# Side-chain replacements in a nanobody against a DUF5615 protein

The target is a DUF5615 domain-containing protein from Cytophagia, or possibly one domain of it.

Target sequence: MKLLLDENVDVRFKFRFENTIHEVFTVRDMEWNGIKNGKLLQLAAEKGFNAFLCVDKNLPYQQNLTTLALPVIVLNVHRNVLPSLKQLLPDLLVLLNQTLKNQVYIVG

Starting nanobody, numbered sequentially along the chain: QVQLVESGGGSVQPGESLRLSCQASGRLSDFATMAWYRQAPGKQRELVARISSDGSTEYGDSAWGRFTISRDNTRNTVYLQMTSLNVEDTAVYYCNGLENIDRINNILRVYWGRGTQVTVSS

A model of the two together, with the target as the first chain:
Amino acid sequence: MKLLLDENVDVRFKFRFENTIHEVFTVRDMEWNGIKNGKLLQLAAEKGFNAFLCVDKNLPYQQNLTTLALPVIVLNVHRNVLPSLKQLLPDLLVLLNQTLKNQVYIVG
Amino acid sequence: QVQLVESGGGSVQPGESLRLSCQASGRLSDFATMAWYRQAPGKQRELVARISSDGSTEYGDSAWGRFTISRDNTRNTVYLQMTSLNVEDTAVYYCNGLENIDRINNILRVYWGRGTQVTVSS
């Protein structure tokens, strides 16, 4: 899959996908800093992204969920730090190994 | 928060049968899907069987024709009946569920059990 990491996700998390079939980009890699979430998701879908990964539990409620442009995955961690994100990686990888609907999925 | 607990794993000989159970601590009717996945040593976790809330089922290639997923909402339990087991079925089997936590906003929460070991050896 082609995955977009939200700006608030620890950038080091993308390197945990190096031995996978997934291509991972951050919002900063795409030079999309400052684009609002609704427009960001639309743009990501247009550029062929398959999912958007974030840590902000409130971000999905800032979207029109009936017209969500691509799957949104919330990495539900107590602390937004690499060790916490790494603990979710096995469960996240299994979720990514299936066709996702344009819905919100909470992992962790 | 819901917990999923697998049971029924063990060691069997080729050709034998085994039934796995996954008990949910919450209402099974709140889940959009329940599934069994498995992971053999050195391999990625793969789908074995999935059952949707409407009763429709999906099977992974390795399970087709030999395994049956079913559920009992009154016991909050999902089953995997495995028949004609062979050595390649040796793996940790995991229960998975996608719970509808907000039906208005269509938000799902992903749950995994800790797994149960199935070993097939002669």

Every structure and outcome here reflects a computer prediction of the interface, and none comes from an experiment.

## 1. Positions 105, 106 and 107

What happens when the binder's CDR3 takes phenylalanine in place of Asn105, threonine in place of Asn106 and phenylalanine in place of Ile107?

Predicted affinity falls sharply, so the starting design remains the current lead. In it, binder Asn105 rests against target Leu65 and Asn106 against target Gln103, while Ile107 nestles among the target's Tyr61, Leu65, Val104 and Ile106. The new design cannot be placed reliably on the target. A rigid ring may fit poorly where the branched isoleucine sat, but any of the three replacements could be responsible.

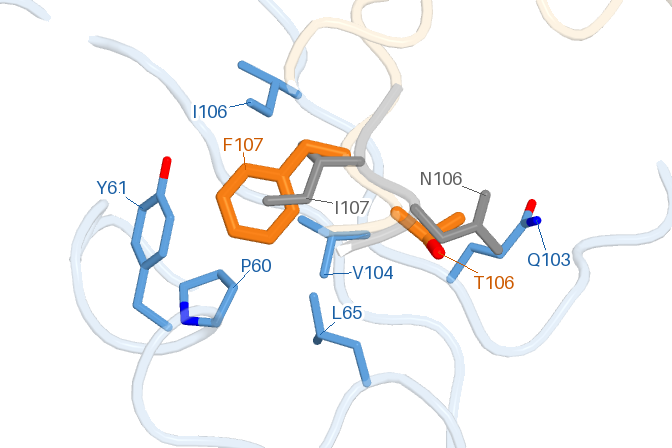
Phenylalanine in place of binder Ile107 and threonine in place of Asn106, with old side chains gray, new ones orange, and target residues including Tyr61, Gln103 and Ile106 blue. Throughout, dashed lines are the polar contacts of just the one model drawn; only those that persist from model to model count as bonds in the text.

## 2. Position 101

How does the binder fare with valine in place of Ile101 in CDR3?

The replacement is predicted to be neutral and is not kept. Isoleucine only grazes target Ile106, and valine does the same. Removing one carbon from so peripheral a side chain probably costs little buried surface.

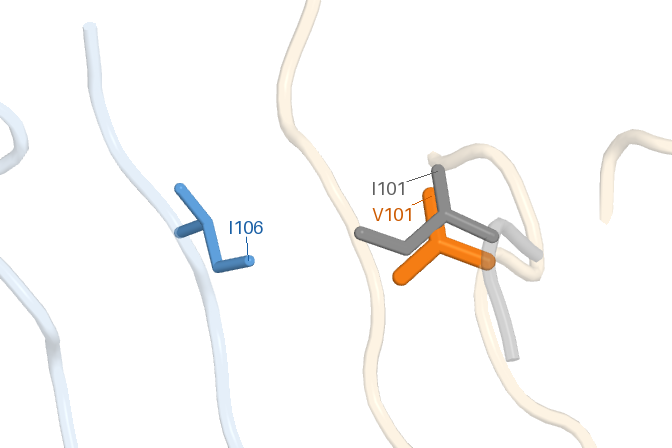
Valine in place of binder Ile101, beside target Ile106.

## 3. Position 98

What is the effect of tryptophan in place of Leu98 in CDR3?

This design is predicted to bind worse, and the current lead stands. Leucine just brushes target Tyr105, whereas with tryptophan the model settles on no dependable binding arrangement. A light contact need not mean spare room, and the large indole may crowd the target or the binder's own loop.

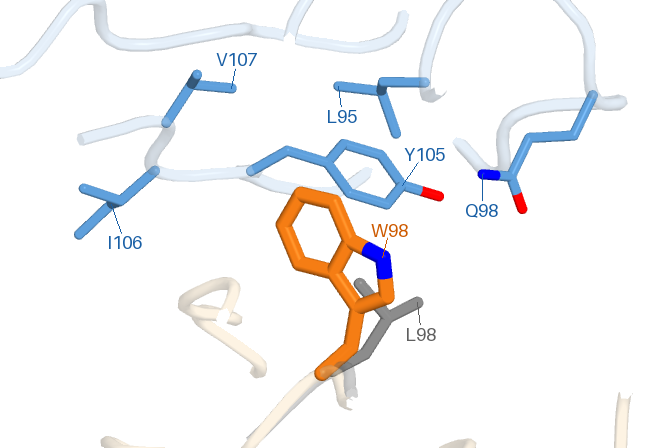
Tryptophan in place of binder Leu98, with target residues including Leu95, Gln98 and Tyr105.

## 4. Position 110

What follows from aspartate in place of Val110 in CDR3?

Predicted affinity falls, and valine stays. Its side chain lies against Leu95 on a target helix, and its backbone hydrogen-bonds to Ile106 on a target strand. With aspartate, the binder's position becomes uncertain. The likely difficulty is that a carboxylate must shed water to sit against leucine, with the like charge of target Asp91 nearby.

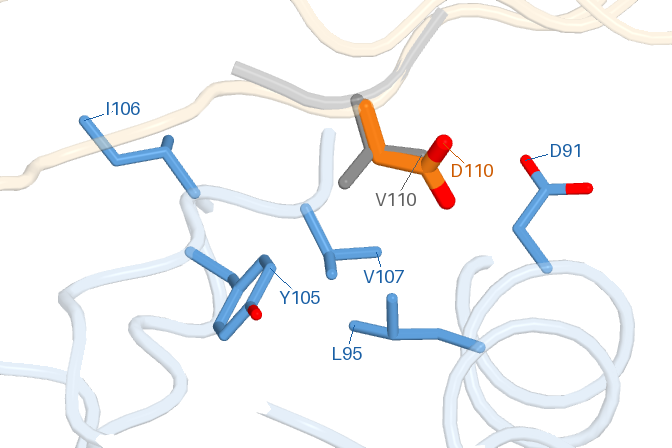
Aspartate in place of binder Val110, laid onto the earlier design's pose, with target residues including Asp91, Leu95 and Ile106.

## 5. Position 50

How does phenylalanine in place of Arg50 in CDR2 affect the design?

The replacement is predicted to be deleterious and is dropped. Arginine hydrogen-bonds to Gln98 in a target loop, and the phenylalanine design yields no trustworthy complex. A phenyl ring cannot make that bond, which suggests that this spot suits a flexible, polar side chain.

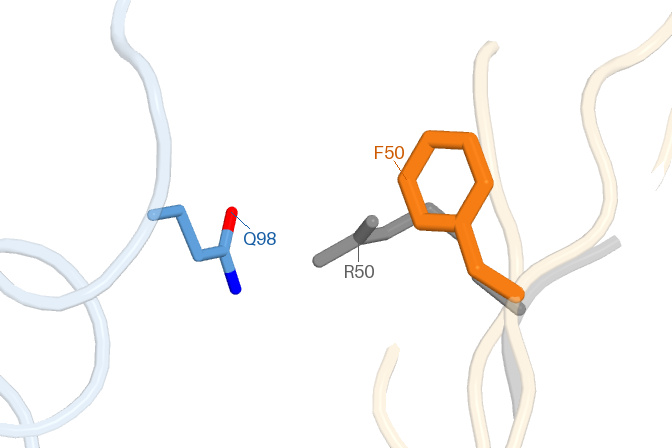
Phenylalanine in place of binder Arg50, near target Gln98.

## 6. Position 31

What happens with tryptophan in place of Phe31 in CDR1?

Predicted affinity rises, and this design becomes the current lead, carrying Trp31 forward. Neither aromatic residue makes a consistent contact with the target, so the contacts do not explain the gain. An indirect effect on the binder's loops is possible.

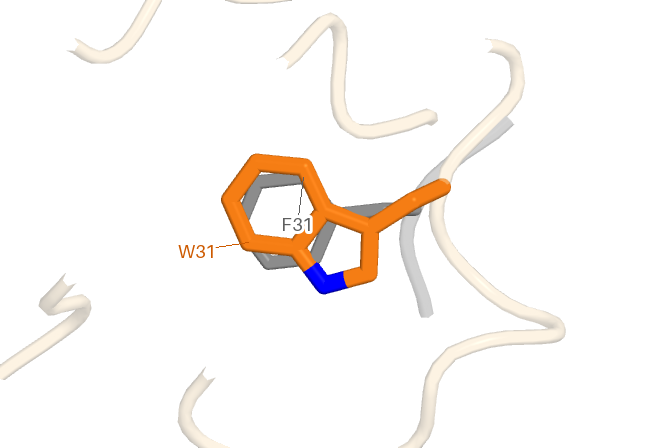
Tryptophan in place of binder Phe31, with no target residue close enough to be drawn.

## 7. Position 105

What is the effect of serine in place of the binder's Asn105 in CDR3?

The design is predicted to bind worse, so asparagine remains. Both side chains touch target Leu65, although the smaller serine probably covers less of it. The binder's framework contacts also change: Arg45 gains packing against target Val94, while Trp112 loses a hydrogen bond to target Asp91. Either the smaller side chain or that lost bond could contribute to the decline.

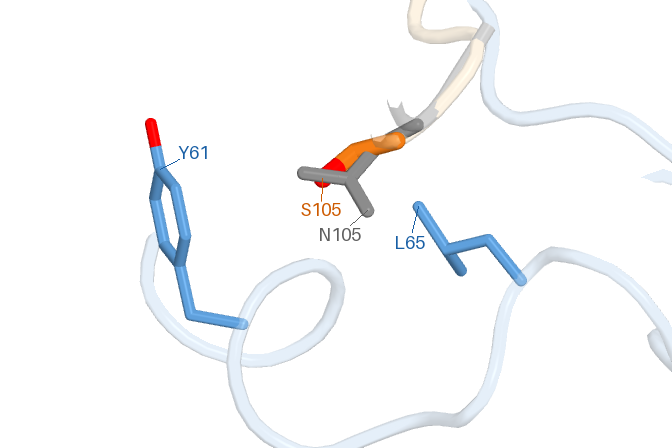
Serine in place of binder Asn105, beside target Tyr61 and Leu65.

## 8. Position 107

How does the binder fare with serine in place of Ile107 in CDR3?

Predicted affinity falls steeply, and the current lead is unchanged. Isoleucine spans a hydrophobic patch formed by target Tyr61, Leu65, Val104 and Ile106, and with serine there is no convincing placement of the binder. Because this replacement is made alone, it shows that position 107 matters in its own right. A short hydroxyl-bearing side chain presumably leaves the patch underfilled and brings a polar group into oily surroundings.

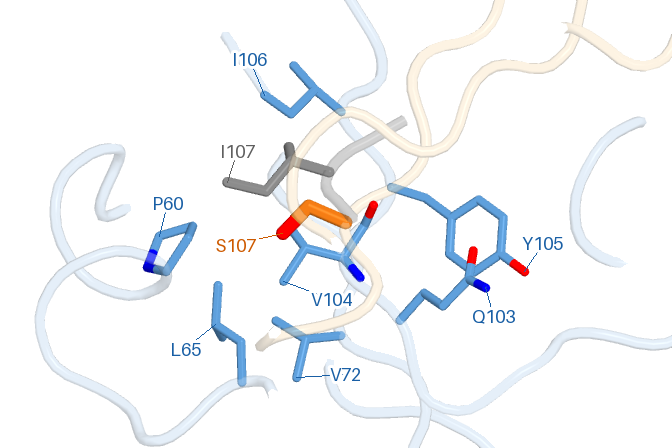
Serine in place of binder Ile107, laid onto the earlier design's pose, with target residues including Leu65, Val104 and Ile106.

## 9. Position 102

What follows from lysine in place of Asp102 in CDR3?

Predicted affinity holds about level, and the replacement is not adopted. Aspartate makes only glancing contact with target Tyr61. Lysine has no lasting partner on the target, and the binder takes up a different pose. The charge here seems to matter little, though the altered pose makes the comparison less direct.

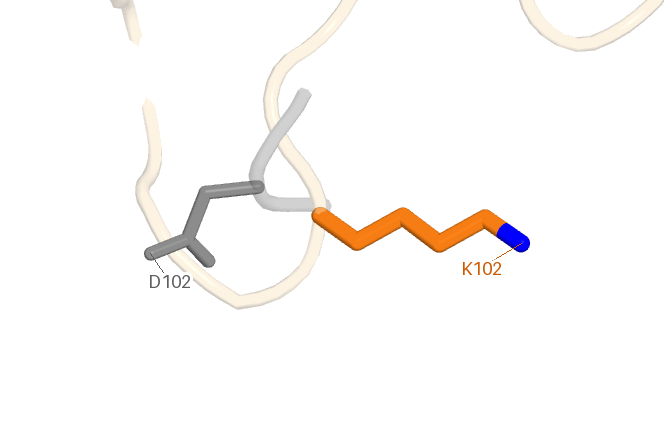
Lysine in place of binder Asp102, with the old binder laid onto the new pose and no target residue close enough to be drawn.

## 10. Positions 98, 101 and 108

What happens when CDR3 takes lysine in place of Leu98, glutamate in place of Ile101 and isoleucine in place of Leu108?

The combination is predicted to be strongly deleterious and is set aside. In the current lead, binder Leu98 lightly touches target Leu95, Gln98 and Tyr105, and Ile101 skims target Ile106. Binder Leu108 lies on target Tyr105 and pairs its backbone with target Val104 and Ile106, much as neighboring strands do in a sheet.

The new design has no well-defined bound position. Charges beside nonpolar surface could be costly, and isoleucine's branch close to the backbone could alter the packing at 108, but these effects cannot be separated.

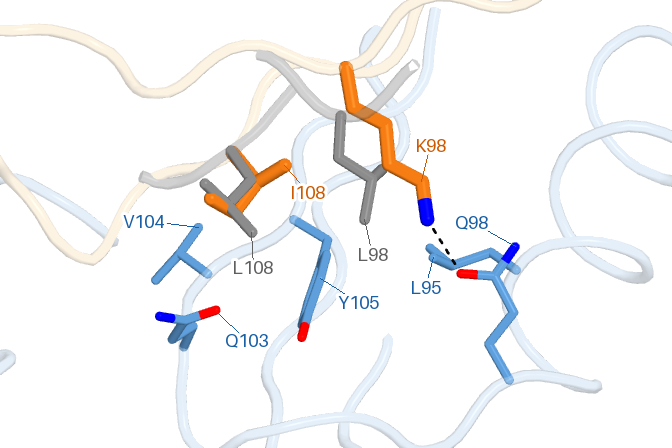
Isoleucine in place of binder Leu108 and lysine in place of Leu98, with target residues including Leu95, Val104 and Tyr105.

## 11. Position 107

What is the effect of glycine in place of Ile107 in CDR3?

This design is predicted to bind far worse, so isoleucine is retained. Glycine has no side chain to offer target Tyr61, Leu65, Val104 and Ile106, and the model cannot locate the binder with confidence. Its flexibility may also loosen the backbone next to binder Leu108. Together with the serine result and, less directly, the phenylalanine design, this suggests that the patch needs hydrophobic bulk of the right shape.

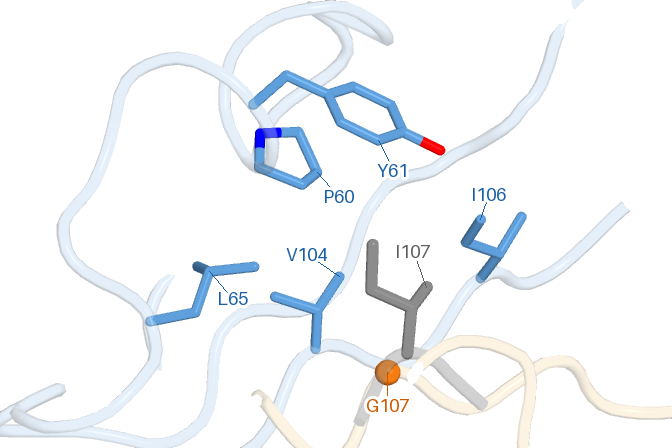
Glycine in place of binder Ile107, laid onto the earlier design's pose, with target residues including Tyr61, Leu65, Val104 and Ile106.

## 12. Positions 104, 105 and 110

How does the binder fare with arginine in place of Ile104, tyrosine in place of Asn105 and tryptophan in place of Val110, all in CDR3?

It is predicted to bind better, and all three replacements pass into the current lead. Binder position 104 has no regular target contact before or after. The binder's new Tyr105 keeps asparagine's contact with target Leu65 and also reaches target Tyr61.

Where valine's side chain met only target Leu95, Trp110 spreads over Val94, Leu95 and Gln98 and hydrogen-bonds to the backbone of target Asp91. Its backbone bond to target Ile106 persists. Elsewhere, binder Arg50 gains a hydrogen bond to target Gln98, and binder Leu98 now presses on target Tyr105. Broader coverage of nonpolar surface is a plausible reason for the gain, though no single replacement can be credited.

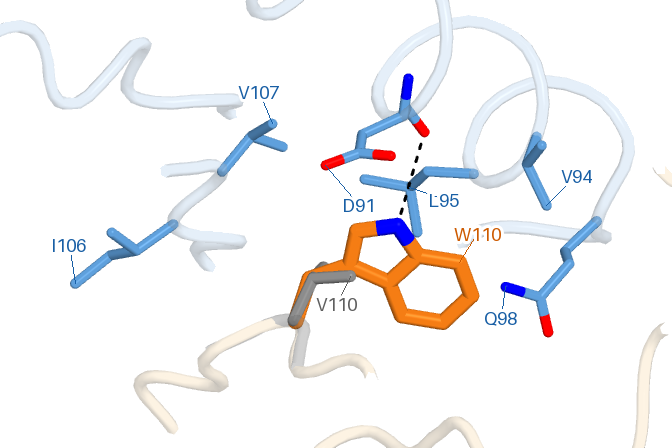
Tryptophan in place of binder Val110, with target residues including Asp91, Val94, Leu95 and Gln98.

## 13. Position 110

What follows from methionine in place of Trp110 in CDR3?

Predicted affinity rises, and the methionine design takes over as the current lead. Met110 lies along target Asp91, Val94 and Leu95 and preserves the backbone bond to target Ile106. Tryptophan's hydrogen bond to the Asp91 backbone and its contact with Gln98 are gone. The pose shifts, and binder Arg50 loses its hydrogen bond to target Gln98.

The gain thus comes despite lost hydrogen bonds. A flexible, nonpolar chain may mold to the helix more easily than a rigid indole, while avoiding the charge that aspartate brought.

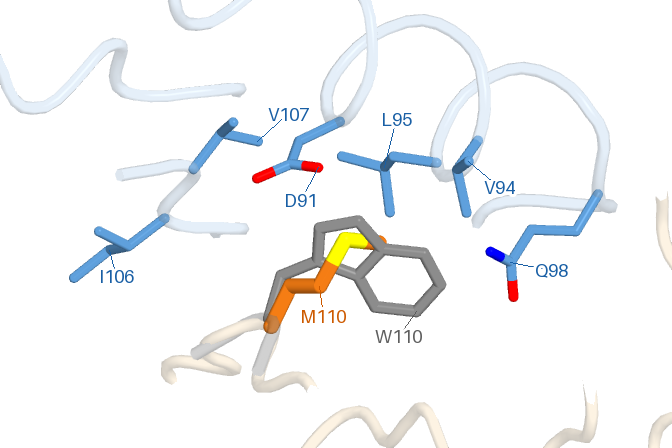
Methionine in place of binder Trp110, with target residues including Asp91, Val94, Leu95 and Ile106.

## 14. Position 100

What happens with isoleucine in place of Asn100 in CDR3?

The design is predicted to bind about as well as the current lead, which keeps asparagine. Neither residue engages the target consistently. Farther along the loop, binder Asn106 gains a backbone hydrogen bond with target Val104, and binder Leu108 comes to touch target Gln103, but these additions bring no clear predicted benefit.

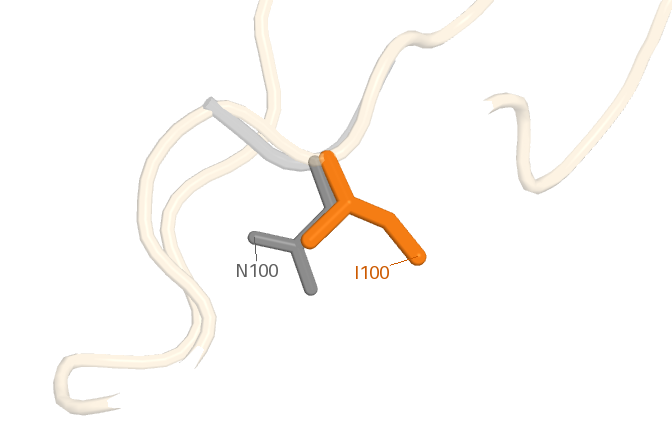
Isoleucine in place of binder Asn100, with no target residue close enough to be drawn.

## 15. Positions 34, 99 and 110

What is the effect of valine in place of Met34 in CDR1, with arginine in place of Glu99 and valine in place of Met110 in CDR3?

The set is predicted to be neutral and is not carried forward. Binder positions 34 and 99 have no persistent target contact in either design. Val110 keeps the packing on target Leu95 and the backbone bond to target Ile106, but gives up methionine's reach to Asp91 and Val94, and the pose shifts. Either that extra reach is worth little here, or the other replacements offset its loss.

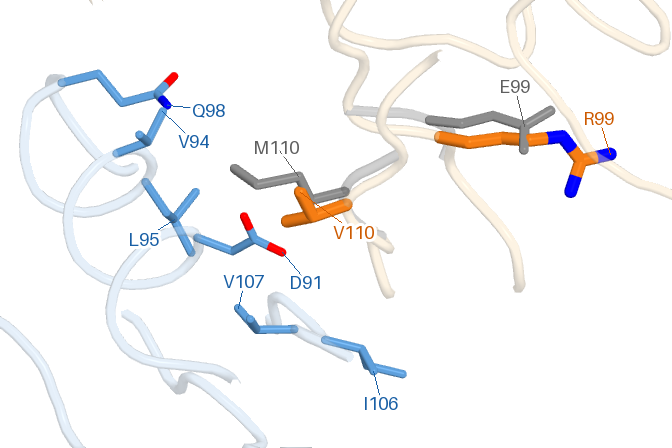
Valine in place of binder Met110 and arginine in place of Glu99, with target residues including Asp91, Val94, Leu95 and Ile106.

## 16. Position 109

How does the binder fare with asparagine in place of Arg109 in CDR3?

The replacement is predicted to be deleterious, and arginine stays. Arg109 lies across target Ile106 and hydrogen-bonds to the backbone of Gly108, the last residue of the target sequence. In a shifted pose, asparagine instead hydrogen-bonds to target Gln103 and touches target Tyr105. It is probably too short to do both of arginine's jobs, and its new contacts apparently do not compensate.

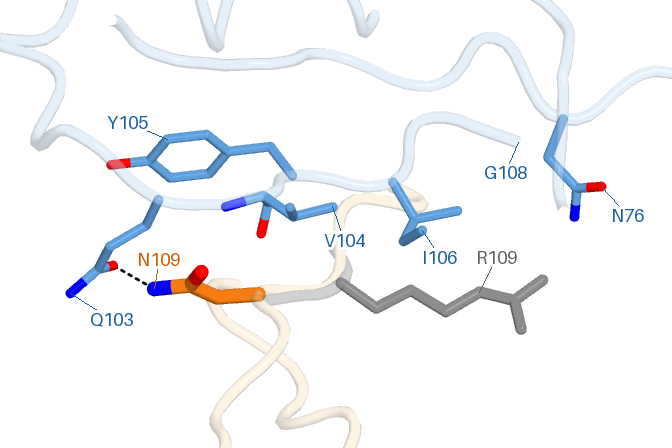
Asparagine in place of binder Arg109, with target residues including Gln103, Tyr105, Ile106 and Gly108.

## 17. Positions 98, 108 and 109

What follows when CDR3 takes phenylalanine in place of Leu98, phenylalanine in place of Leu108 and tyrosine in place of Arg109?

Predicted affinity falls, leaving the current lead in place. Binder Phe98 meets target Leu95 and Tyr105, just as leucine does. Phe108 retains the backbone pairing with target Val104 and Ile106 and the packing on target Tyr105, and adds contact with Gln103. Tyr109 keeps arginine's contacts with target Ile106 and Gly108 and adds a hydrogen bond to target Asn76. Binder Arg50 also gains a bond to the backbone of target Asn97.

These contacts do not account for the decline. Crowding by the rings or loss of arginine's charge might contribute, but this design cannot distinguish them.

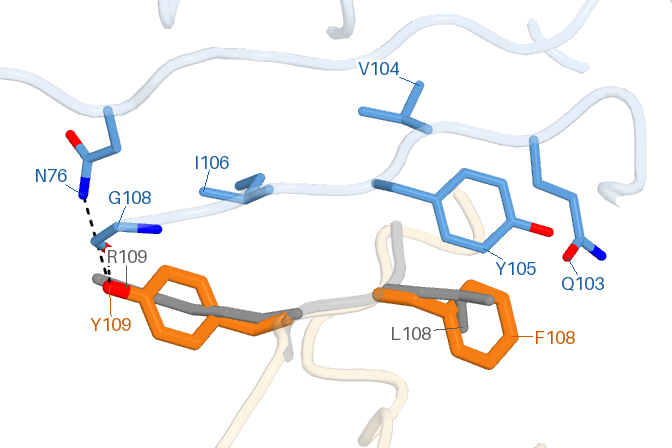
Phenylalanine in place of binder Leu108 and tyrosine in place of Arg109, with target residues including Asn76, Tyr105, Ile106 and Gly108.

## The best design and what the target wants

Design 13 is the best overall. It differs from the start by Trp31, Arg104, Tyr105 and Met110, is predicted to bind far better, and has a confidently modelled interface.

Final sequence: QVQLVESGGGSVQPGESLRLSCQASGRLSDWATMAWYRQAPGKQRELVARISSDGSTEYGDSAWGRFTISRDNTRNTVYLQMTSLNVEDTAVYYCNGLENIDRRYNILRMYWGRGTQVTVSS

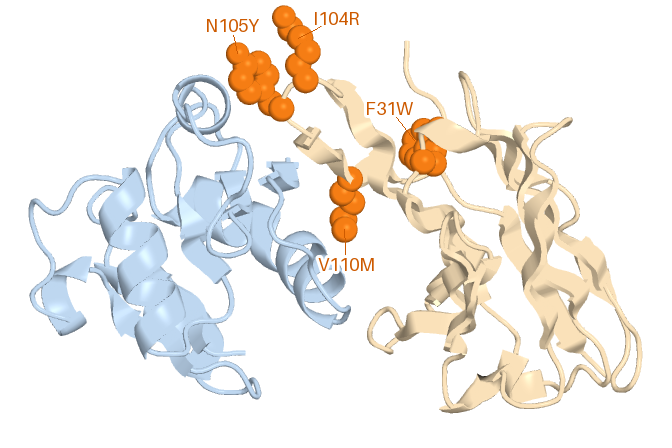
The whole final complex, with the target pale blue, the binder pale orange and the side chains that differ from the start shown as orange spheres.

The predictions favor a binder whose CDR3 runs alongside the target's Val104 to Ile106 strand, held by backbone hydrogen bonds from binder positions 108 and 110, with hydrophobic side chains on either side. The clearest requirement is a branched, nonpolar residue at binder position 107, where isoleucine finally sits against target Pro60, Tyr61, Val104 and Ile106. Position 110 favors a nonpolar side chain against target Leu95. Methionine there is predicted to beat tryptophan, although valine does about as well in one combination.

Around this core, the predictions support keeping binder Leu98 and Leu108 against target Tyr105, a long arginine at 109 reaching over target Ile106 to Gly108, and Arg50 beside target Gln98. The binder's framework residues Tyr37 and Trp112 cover target Val94, and Trp112 hydrogen-bonds to Asp91. Tyrosine at binder position 105, against target Tyr61, is favored as part of a group with Arg104, while Trp31 helps without any consistent contact.

The predictions argue against serine or glycine at binder position 107, aspartate at 110, tryptophan at 98, phenylalanine at 50, and shortening the side chain at 105 or 109. They also caution against judging by contacts alone, since added rings and hydrogen bonds can accompany weaker predicted binding.